Changes to an antibody Fv directed at Cmr5

The target was the CRISPR type III-B/RAMP module-associated protein Cmr5, from the Terrabacteria group.

Target sequence: MTDSMWQTAHAIARDLVQRHCDPNELHKAFVYLRTHKNGEQFFRFLNALVQHGRFLVRSRRTLEYYKAMLEVCQQHLRAYRSDAEAMQQVLGWAIRLMRFYMTQQMRTERRPDRPRRRRRR

Starting Fv, numbered sequentially along each chain: VH: EVQLVESGGGLVQPGGSLRLSCAASGFILSKYYIHWVRQAPGKGLEWIGEILTGASKANVHEKFKDRFTISVDKAKNSAYLQMNSLRAEDTAVYYCTRTDSKSIFESGFDVWGQGTLVTVSS VL: DIQLTQSPSSLSASVGDRVTITCRASESLRVAVGNSLQWYQQKPGKAPKLLIYAANKLQSGVPSRFSGSGSGTDFTLTISSLQPEDFATYYCQQDWLPLTFGQGTKLEIK

Structure prediction before any mutation:
């Protein structure tokens, strides 16, 4: 990972934590990227989640996660569309940073929607 | 104010190399993609590639990937197009232009340079 | 690659006319709730100028006689009352990789 890639991972994590995105949803998209090894297909997948997600999920809150993921990833990962391996590395670390930041955020307390009873999927 | 200026065009023989420069002024380069777009005489616009200057990460069209490289020098607030193994069909006016990195799919090429002519001829 | 096909390829019109140019994409250009489709004007010897972005949003400084519409695969640029300075070539463009332009529509004075 280059310094630029680390800065990108932190930016994604910060932005998605601020949007209260569930890191498990981003992890599902990461698995798609790892399986298909194609950065453009990753964006088509996120776009499909936003376009059709109401037929795939039980929660309107999860649709907001998909929108946040697409917006934040468009801003920070577009340049990686032709380099799926680098994109995987950045995204994998972004997810780990999100989990860390959200633990700290829970301790300092703000009370937006907490996804406690919906973590089964 | 906000400005992009291309330079480095000229006459080159087939098989030769040329480096084009895109000097930016009046805006924070790191928040933008810089793109290279060319236009052959009497023809339409053709996208070559892009670079996100903050990340120094480039995407080059597969058609050019083996011959063309896009780079950035943040200290000079400039982007570059390195062209190798030039062919007659590479004769065109070459433009640099930008898009906002935050709104990629919701913004366009809002600032263009004046263009620089590359002629590939024996 | 997404191909953009403009129609017509060329067009003659008089000052004051309403002009419509279409752009058809080989795949849907929907992104979230919007569309990744731009329109540009280019005059001979000059760089292109952005008119419309995101299918229907007018760029700052562009006259309100220009408007864009459409969704998915079919898009339209409209000039409501043609002015002498509007005679130019018009291009549509999309932002999925690789970025592509339409072949252009040349608008000439009748």
């Amino acid at each position: 990972m280059t310094d630029s890639m680390w800065q990108t991972a932190h930016a994604i994590a910060r932005d998605l934590v601020q949007r209260h995105c569930d890191p498990n949803e981003l992890h599902k998209a990461f698995v798609y990227l790892r399986t298909h090894k194609n950065g453009e297909q990753f964006f088509r997948f996120l776009n499909a989640l936003v376009q059709h997600g109401r037929f795939l999920v039980r929660s309107r809150r999860t649709l907001e996660y998909y929108k946040a993921m697409l917006e934040v990833c468009q801003q920070h990962l577009r340049a990686y569309r032709s380099d799926a391996e680098a994109m995987q590395q950045v995204l994998g670390w972004a997810i780990r940073l999100m989990r860390f930041y959200m633990t700290q955020q829970m301790r300092t307390e703000r009370r937006p929607d907490r996804p406690r009873r919906r973590r089964r999927r | 104010e906000v400005q992009l200026v291309e330079s480095g065009g000229g006459l080159v023989q087939p098989g030769g190399s040329l480096r084009l420069s895109c000097a930016a002024s009046g805006f924070i380069l790191s928040k933008y993609y810089i793109h290279w777009v060319r236009q052959a005489p009497g023809k339409g616009l053709e996208w070559i590639g892009e670079i996100l200057t903050g990340a120094s990460k480039a995407n080059v069209h597969e058609k050019f990937k083996d011959r063309f490289t896009i780079s950035v020098d943040k200290a000079k607030n400039s982007a570059y197009l390195q062209m190798n193994s030039l062919r007659a069909e590479d004769t065109a006016v070459y433009y640099c232009t930008r898009t906002d990195s935050k709104s990629i799919f919701e913004s366009g090429f809002d600032v263009w340079g004046q263009g620089t002519l590359v002629t590939v001829s024996s | 690659d997404i191909q953009l096909t403009q129609s017509p390829s060329s067009l003659s019109a008089s000052v004051g006319d309403r002009v419509t140019i279409t752009c058809r994409a080989s795949e849907s250009l929907r992104v979230a709730v919007g569309n990744s489709l731009q329109w540009y004007q280019q005059k001979p010897g000059k760089a292109p100028k952005l008119l419309i972005y995101a299918a229907n949003k007018l760029q700052s400084g562009v006259p309100s006689r220009f408007s864009g519409s459409g969704s998915g695969t079919d898009f339209t640029l409209t000039i409501s009352s043609l002015q002498p300075e509007d005679f130019a070539t018009y291009y549509c463009q999309q932002d999925w990789l690789p970025l592509t332009f339409g072949q252009g529509t040349k608008l000439e004075i009748k």

All structures and outcomes described here were predicted by computation, and none was measured.

1. The binder with heavy K102L + light A32L was predicted to fall far short of the starting design, which remained the working design. Heavy K102, in CDR-H3, had rested against target Q75, and the backbone of light A32, in CDR-L1, had hydrogen-bonded to target N47 and Q51. The mutant could not be placed reliably on the target. Leucine may have crowded the close backbone approach at light 32 or suited the polar surroundings of heavy 102 poorly, but the pair did not separate these possibilities.

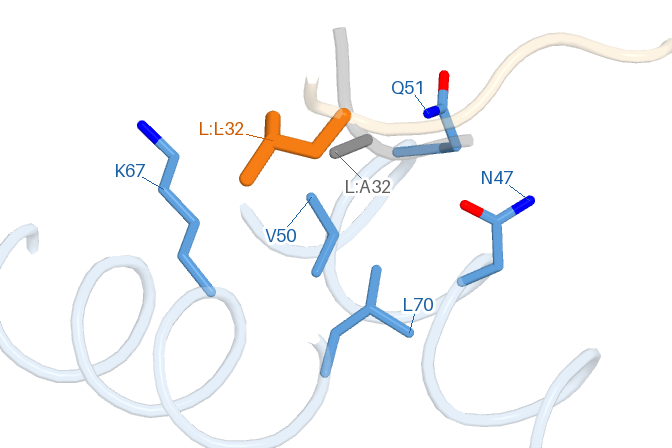
Light A32L is laid onto the earlier pose near target N47, V50, Q51, K67 and L70, with the old side chain gray, the new one orange and target residues blue. In every panel, a dashed line is a polar contact in that particular model; the text goes by what most predictions agree on, which may be fewer bonds.

2. When heavy Y33I + light V31I was modeled, the complex was greatly destabilized, and both changes were dropped. Heavy Y33, in CDR-H1, had lain against target R78 and A79 and hydrogen-bonded to the A79 backbone. Light V31 had only grazed target N47, Q51, L70 and Q74. No dependable binding geometry emerged. Isoleucine has neither the ring nor the hydroxyl of tyrosine, which made the heavy change the likelier cause, although it was not tested alone.

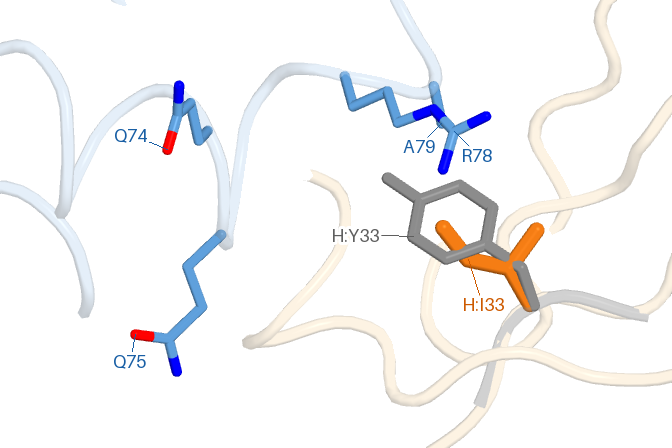
Heavy Y33I is laid onto the earlier pose beside target Q74, Q75, R78 and A79.

3. The mutant light R30Y + light D95N was classed as enhancing predicted affinity and became the working design. Light R30 had hydrogen-bonded to target Q51 and, through its backbone, to N47. The tyrosine leaned on Q51 and made backbone bonds to both. In CDR-L3, N95 gave up the aspartate's salt bridge to target R78 but kept the backbone bond to R81. R78 gained hydrogen bonds from heavy T99 and the heavy D100 backbone, and heavy S103 bonded to target Q74, while heavy N59 lost its bond to the A79 backbone and heavy K102 left Q75. The new bonds may have outweighed the lost charge pair, but neither change could be credited separately.

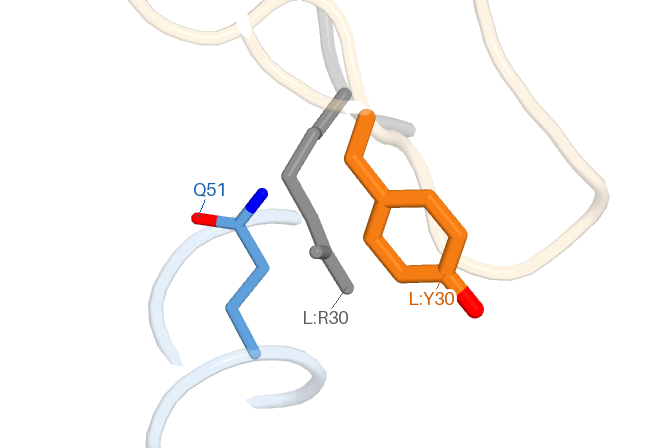
Light R30Y is shown with target Q51.

4. The binder with heavy N59V + light V31T was predicted to underperform the working design by a wide margin and was discarded. Heavy N59, in CDR-H2, had touched and hydrogen-bonded to the target loop residue S82. Valine, whose side chain cannot form that bond, sat against A79 instead. Light T31, like the valine before it, made only glancing contact. The binder shifted: heavy Y33 traded its bond to the target A79 backbone for one to the Q75 backbone, heavy L52 left A79, and heavy K57 no longer lay against D83. Loss of a polar anchor at heavy 59 may have contributed.

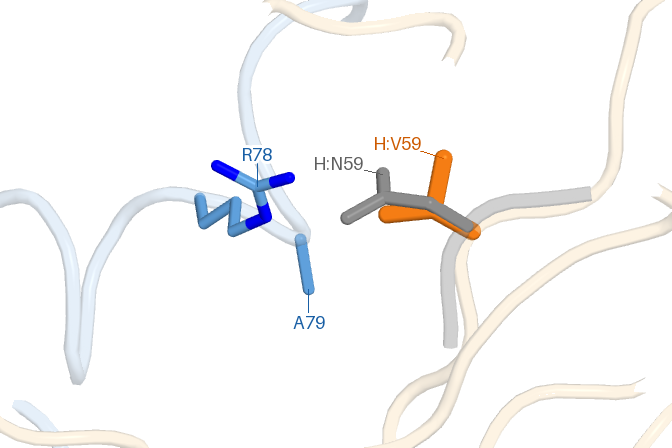
Heavy N59V is shown near target R78 and A79, with the old binder laid onto the new pose.

5. When light W96A was modeled, the complex was severely destabilized, so the tryptophan was kept. Its indole had projected from CDR-L3 across target E40, F43 and R44, and without it the binder found no reliable position. Because this change stood alone, the loss belonged to this residue. A broad, flat ring probably suited the patch by covering both the phenylalanine and the aliphatic stems of its charged neighbors, which a methyl group could not do.

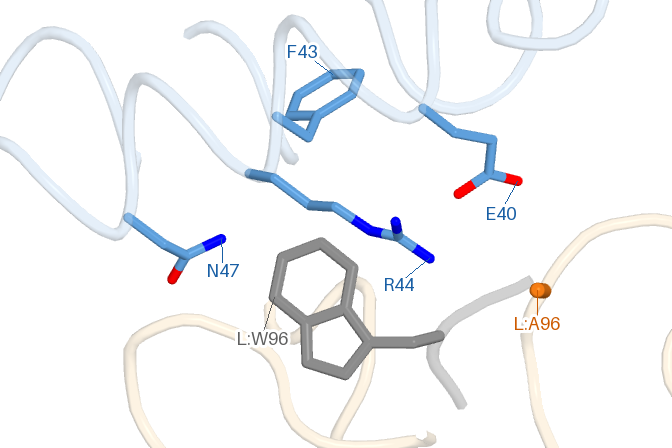
Light W96A is shown with target E40, F43, R44 and N47.

6. The mutant heavy L52I + light W96L was classed as sharply reducing predicted affinity and was set aside. Heavy L52 had contacted target A79, and light W96 had covered E40, F43 and R44. The mutant's placement was too uncertain to assign new contacts. The result fitted a need for more than hydrophobicity at light 96, since leucine is smaller than tryptophan and not flat, although the altered branching at heavy 52 could also have mattered.

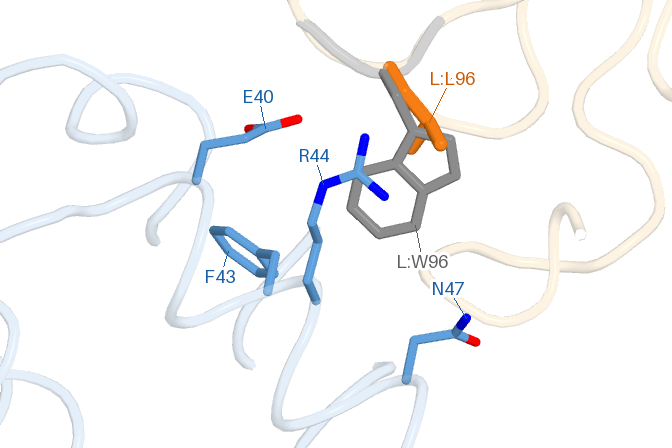
Light W96L is laid onto the earlier pose by target E40, F43, R44 and N47.

7. The binder with heavy A55P + light Y30R was predicted to outbind the working design and replaced it, with light N95 retained. Heavy A55 had made no steady contact, and the proline only brushed target S4. The restored light R30 bonded to target Q51 and, through its backbone, to N47, while the light A32 backbone regained its bond to Q51. Proline may have stiffened CDR-H2, or arginine may have fitted the amide-rich patch better. In either case, the tyrosine of mutant 3 proved dispensable here.

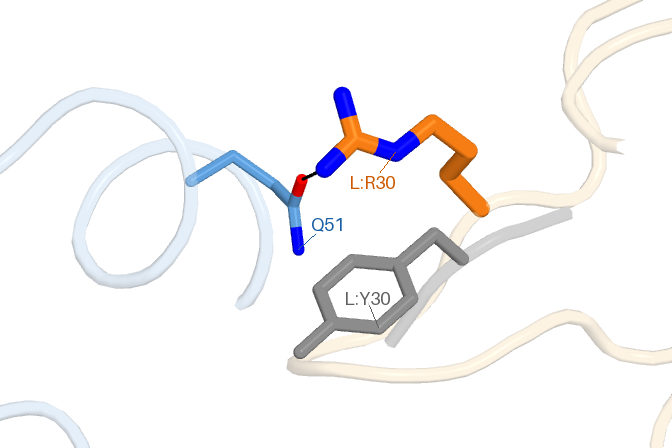
Light Y30R is shown with target Q51.

8. When heavy N59A + heavy F105L was modeled, the complex was destabilized, and the working design stood. Alanine lost the hydrogen bond to target S82 and made no lasting contact in its place. Heavy F105, in CDR-H3, had spanned target F43, Q74 and R81, whereas leucine reached only Q74. Heavy I104 also left F43, and the bonds from heavy T99 and D100 to R78 disappeared. New contacts from heavy K102 to Q75 and the light N95 backbone to R78 apparently did not compensate. Either smaller side chain could have caused the decline.

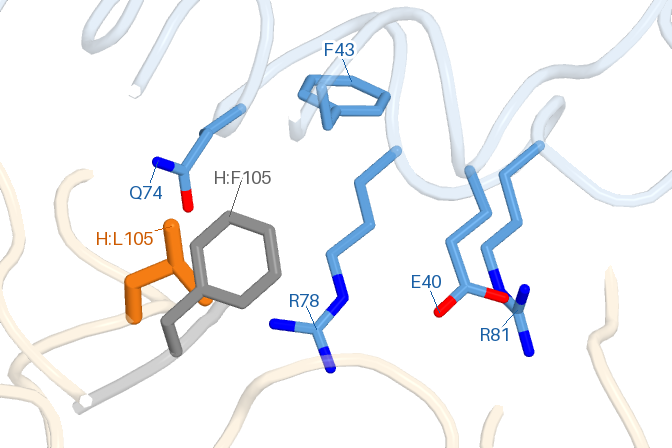
Heavy F105L is shown among target E40, F43, Q74, R78 and R81.

9. The mutant heavy K102L was classed as greatly reducing predicted affinity and was not kept. The lysine had no steady target contact in the working design, yet the leucine variant could not be docked convincingly. The contacts did not explain this. Lysine may have supported the conformation of CDR-H3 or a favorable distribution of charge. This change alone might therefore have accounted for mutant 1, though the background differed.

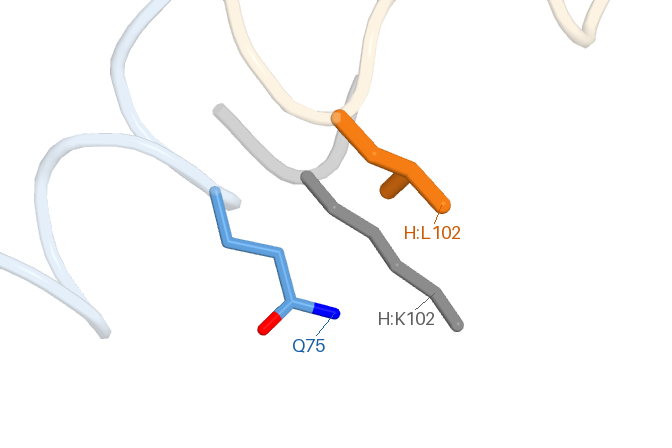
Heavy K102L is shown near target Q75.

10. The binder with light R30H + light W96E was predicted to bind far more weakly than the working design, which was retained. The changes removed the arginine that had bonded to target Q51 and the indole that had covered E40, F43 and R44, and no trustworthy complex resulted. Glutamate might have paired with R44, but it also brought like charge near E40 and offered little surface to F43. Given mutant 5, loss of the tryptophan was probably sufficient, leaving the histidine's effect unknown.

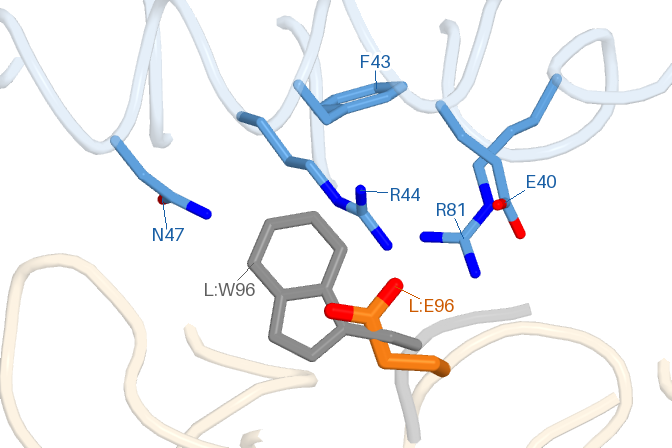
Light W96E is shown with target E40, F43, R44, N47 and R81.

11. When heavy S103Y was modeled, the complex was strongly destabilized, and serine stayed. The serine had lightly touched target Q74 and R78, and the much larger tyrosine merely skimmed E71 and Q74. Its neighbor, heavy I104, lost both its contact with target F43 and its backbone bond to Q74. The added bulk appeared to unseat CDR-H3 from the target helix without supplying useful packing of its own.

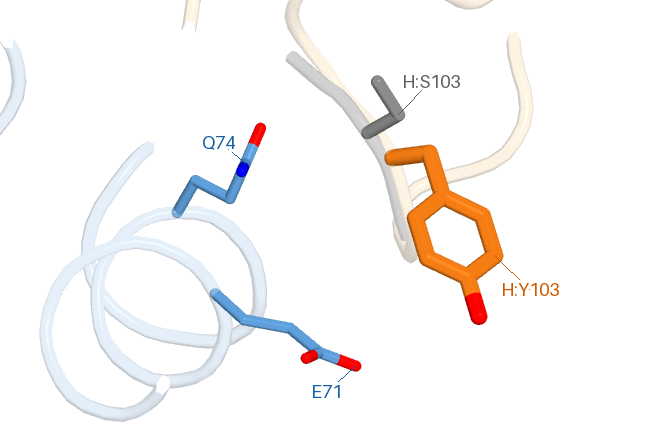
Heavy S103Y is shown beside target E71 and Q74.

12. The mutant heavy S101Y + light R30F was classed as steeply reducing predicted affinity and was dropped. Heavy S101 had been in marginal contact with target Q75, and light R30 had bonded to N47 and Q51. The mutant had no well-defined placement. Phenylalanine lacks a polar group for Q51, but a ring at light 30 had been tolerated in mutant 3. Crowding of CDR-H3 by the new tyrosine was thus a plausible, unproven cause.

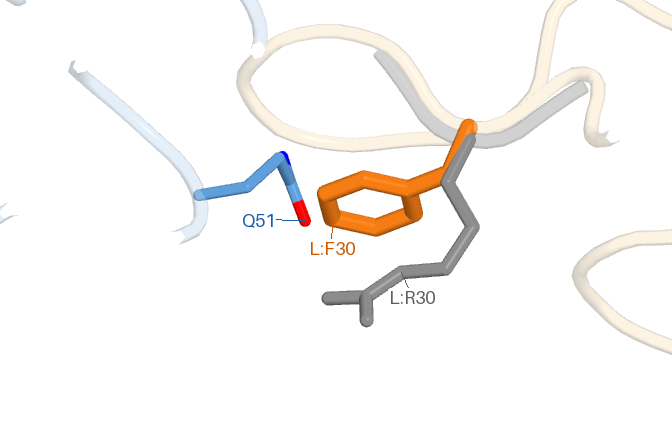
Light R30F is laid onto the earlier pose next to target Q51.

13. The binder with heavy N59F + heavy K102Q was predicted to trail the working design by far, and neither change was carried forward. Heavy N59 had bonded to target S82, while heavy K102 had no persistent partner. The new contacts could not be established with confidence. Phenylalanine put a bulky nonpolar ring in place of a small amide, and glutamine, like leucine earlier, removed the lysine's charge. Either could have been responsible.

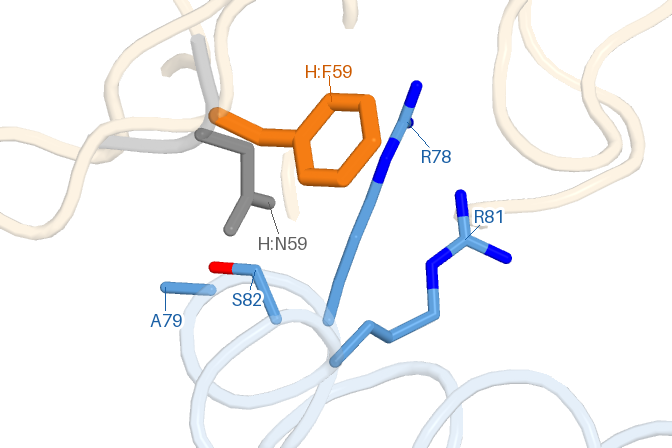
Heavy N59F is shown with target R78, A79, R81 and S82.

14. When light P98G was modeled, the complex was greatly stabilized, and the mutant became the working design. The proline, in CDR-L3, had made no steady contact, and glycine only grazed target E40 and R81. The binder nevertheless shifted. Heavy E50 gained a salt bridge to target R81, heavy Y33 moved its packing from R78 to A79, and heavy N59 bonded to the A79 backbone. The salt bridge from heavy K57 to D83 and the bond from heavy T99 to R78 were lost. The benefit was probably indirect, with the smaller, more flexible residue letting both chains settle differently.

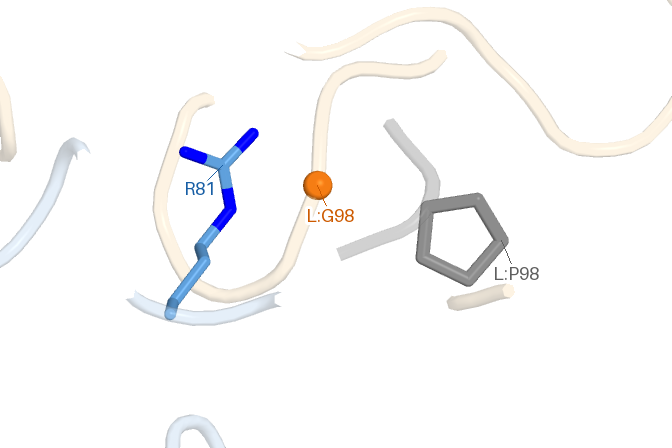
Light P98G is shown near target R81.

The best design was mutant 14, which carried heavy A55P + light D95N + light P98G. It was predicted to bind far better than the starting design, with a confidently modeled interface.

Final sequence: VH: EVQLVESGGGLVQPGGSLRLSCAASGFILSKYYIHWVRQAPGKGLEWIGEILTGPSKANVHEKFKDRFTISVDKAKNSAYLQMNSLRAEDTAVYYCTRTDSKSIFESGFDVWGQGTLVTVSS VL: DIQLTQSPSSLSASVGDRVTITCRASESLRVAVGNSLQWYQQKPGKAPKLLIYAANKLQSGVPSRFSGSGSGTDFTLTISSLQPEDFATYYCQQNWLGLTFGQGTKLEIK

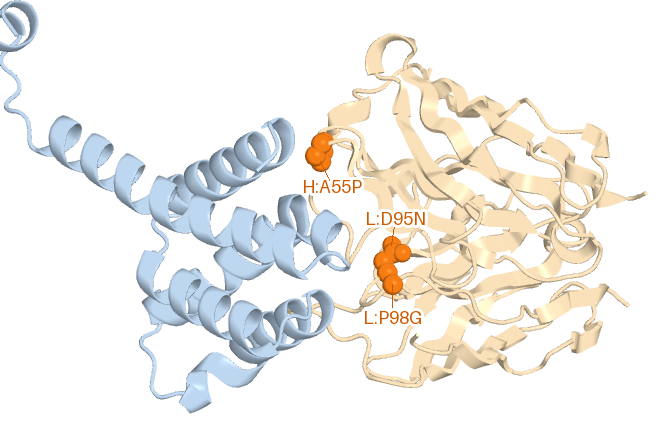
The final complex is shown with the target pale blue, the binder pale orange and the side chains that differ from the start as orange spheres.

Against this target, the predictions favored a broad aromatic side chain at light W96 over target F43, R44 and N47, flanked by light L97 against E40 and light E27 paired with R44. Target N47 and Q51 took backbone hydrogen bonds from CDR-L1, around light R30 and A32. On the heavy side, the acidic E50 paired with target R78 and R81, while Y33 and the small polar N59 bonded to the A79 backbone. Hydrophobic I104 and aromatic F105 covered target Q74 and R78, with F105 reaching F43. Support for most of these positions came from contacts or paired changes only.

The single changes gave the firmest guidance. The predictions favored glycine over proline at light 98, and disfavored stripping the ring from light 96, enlarging heavy S103 to tyrosine or replacing heavy K102 with leucine. Residues with little direct contact were not safe to change on that ground alone, since they produced both large predicted losses and the one large predicted gain.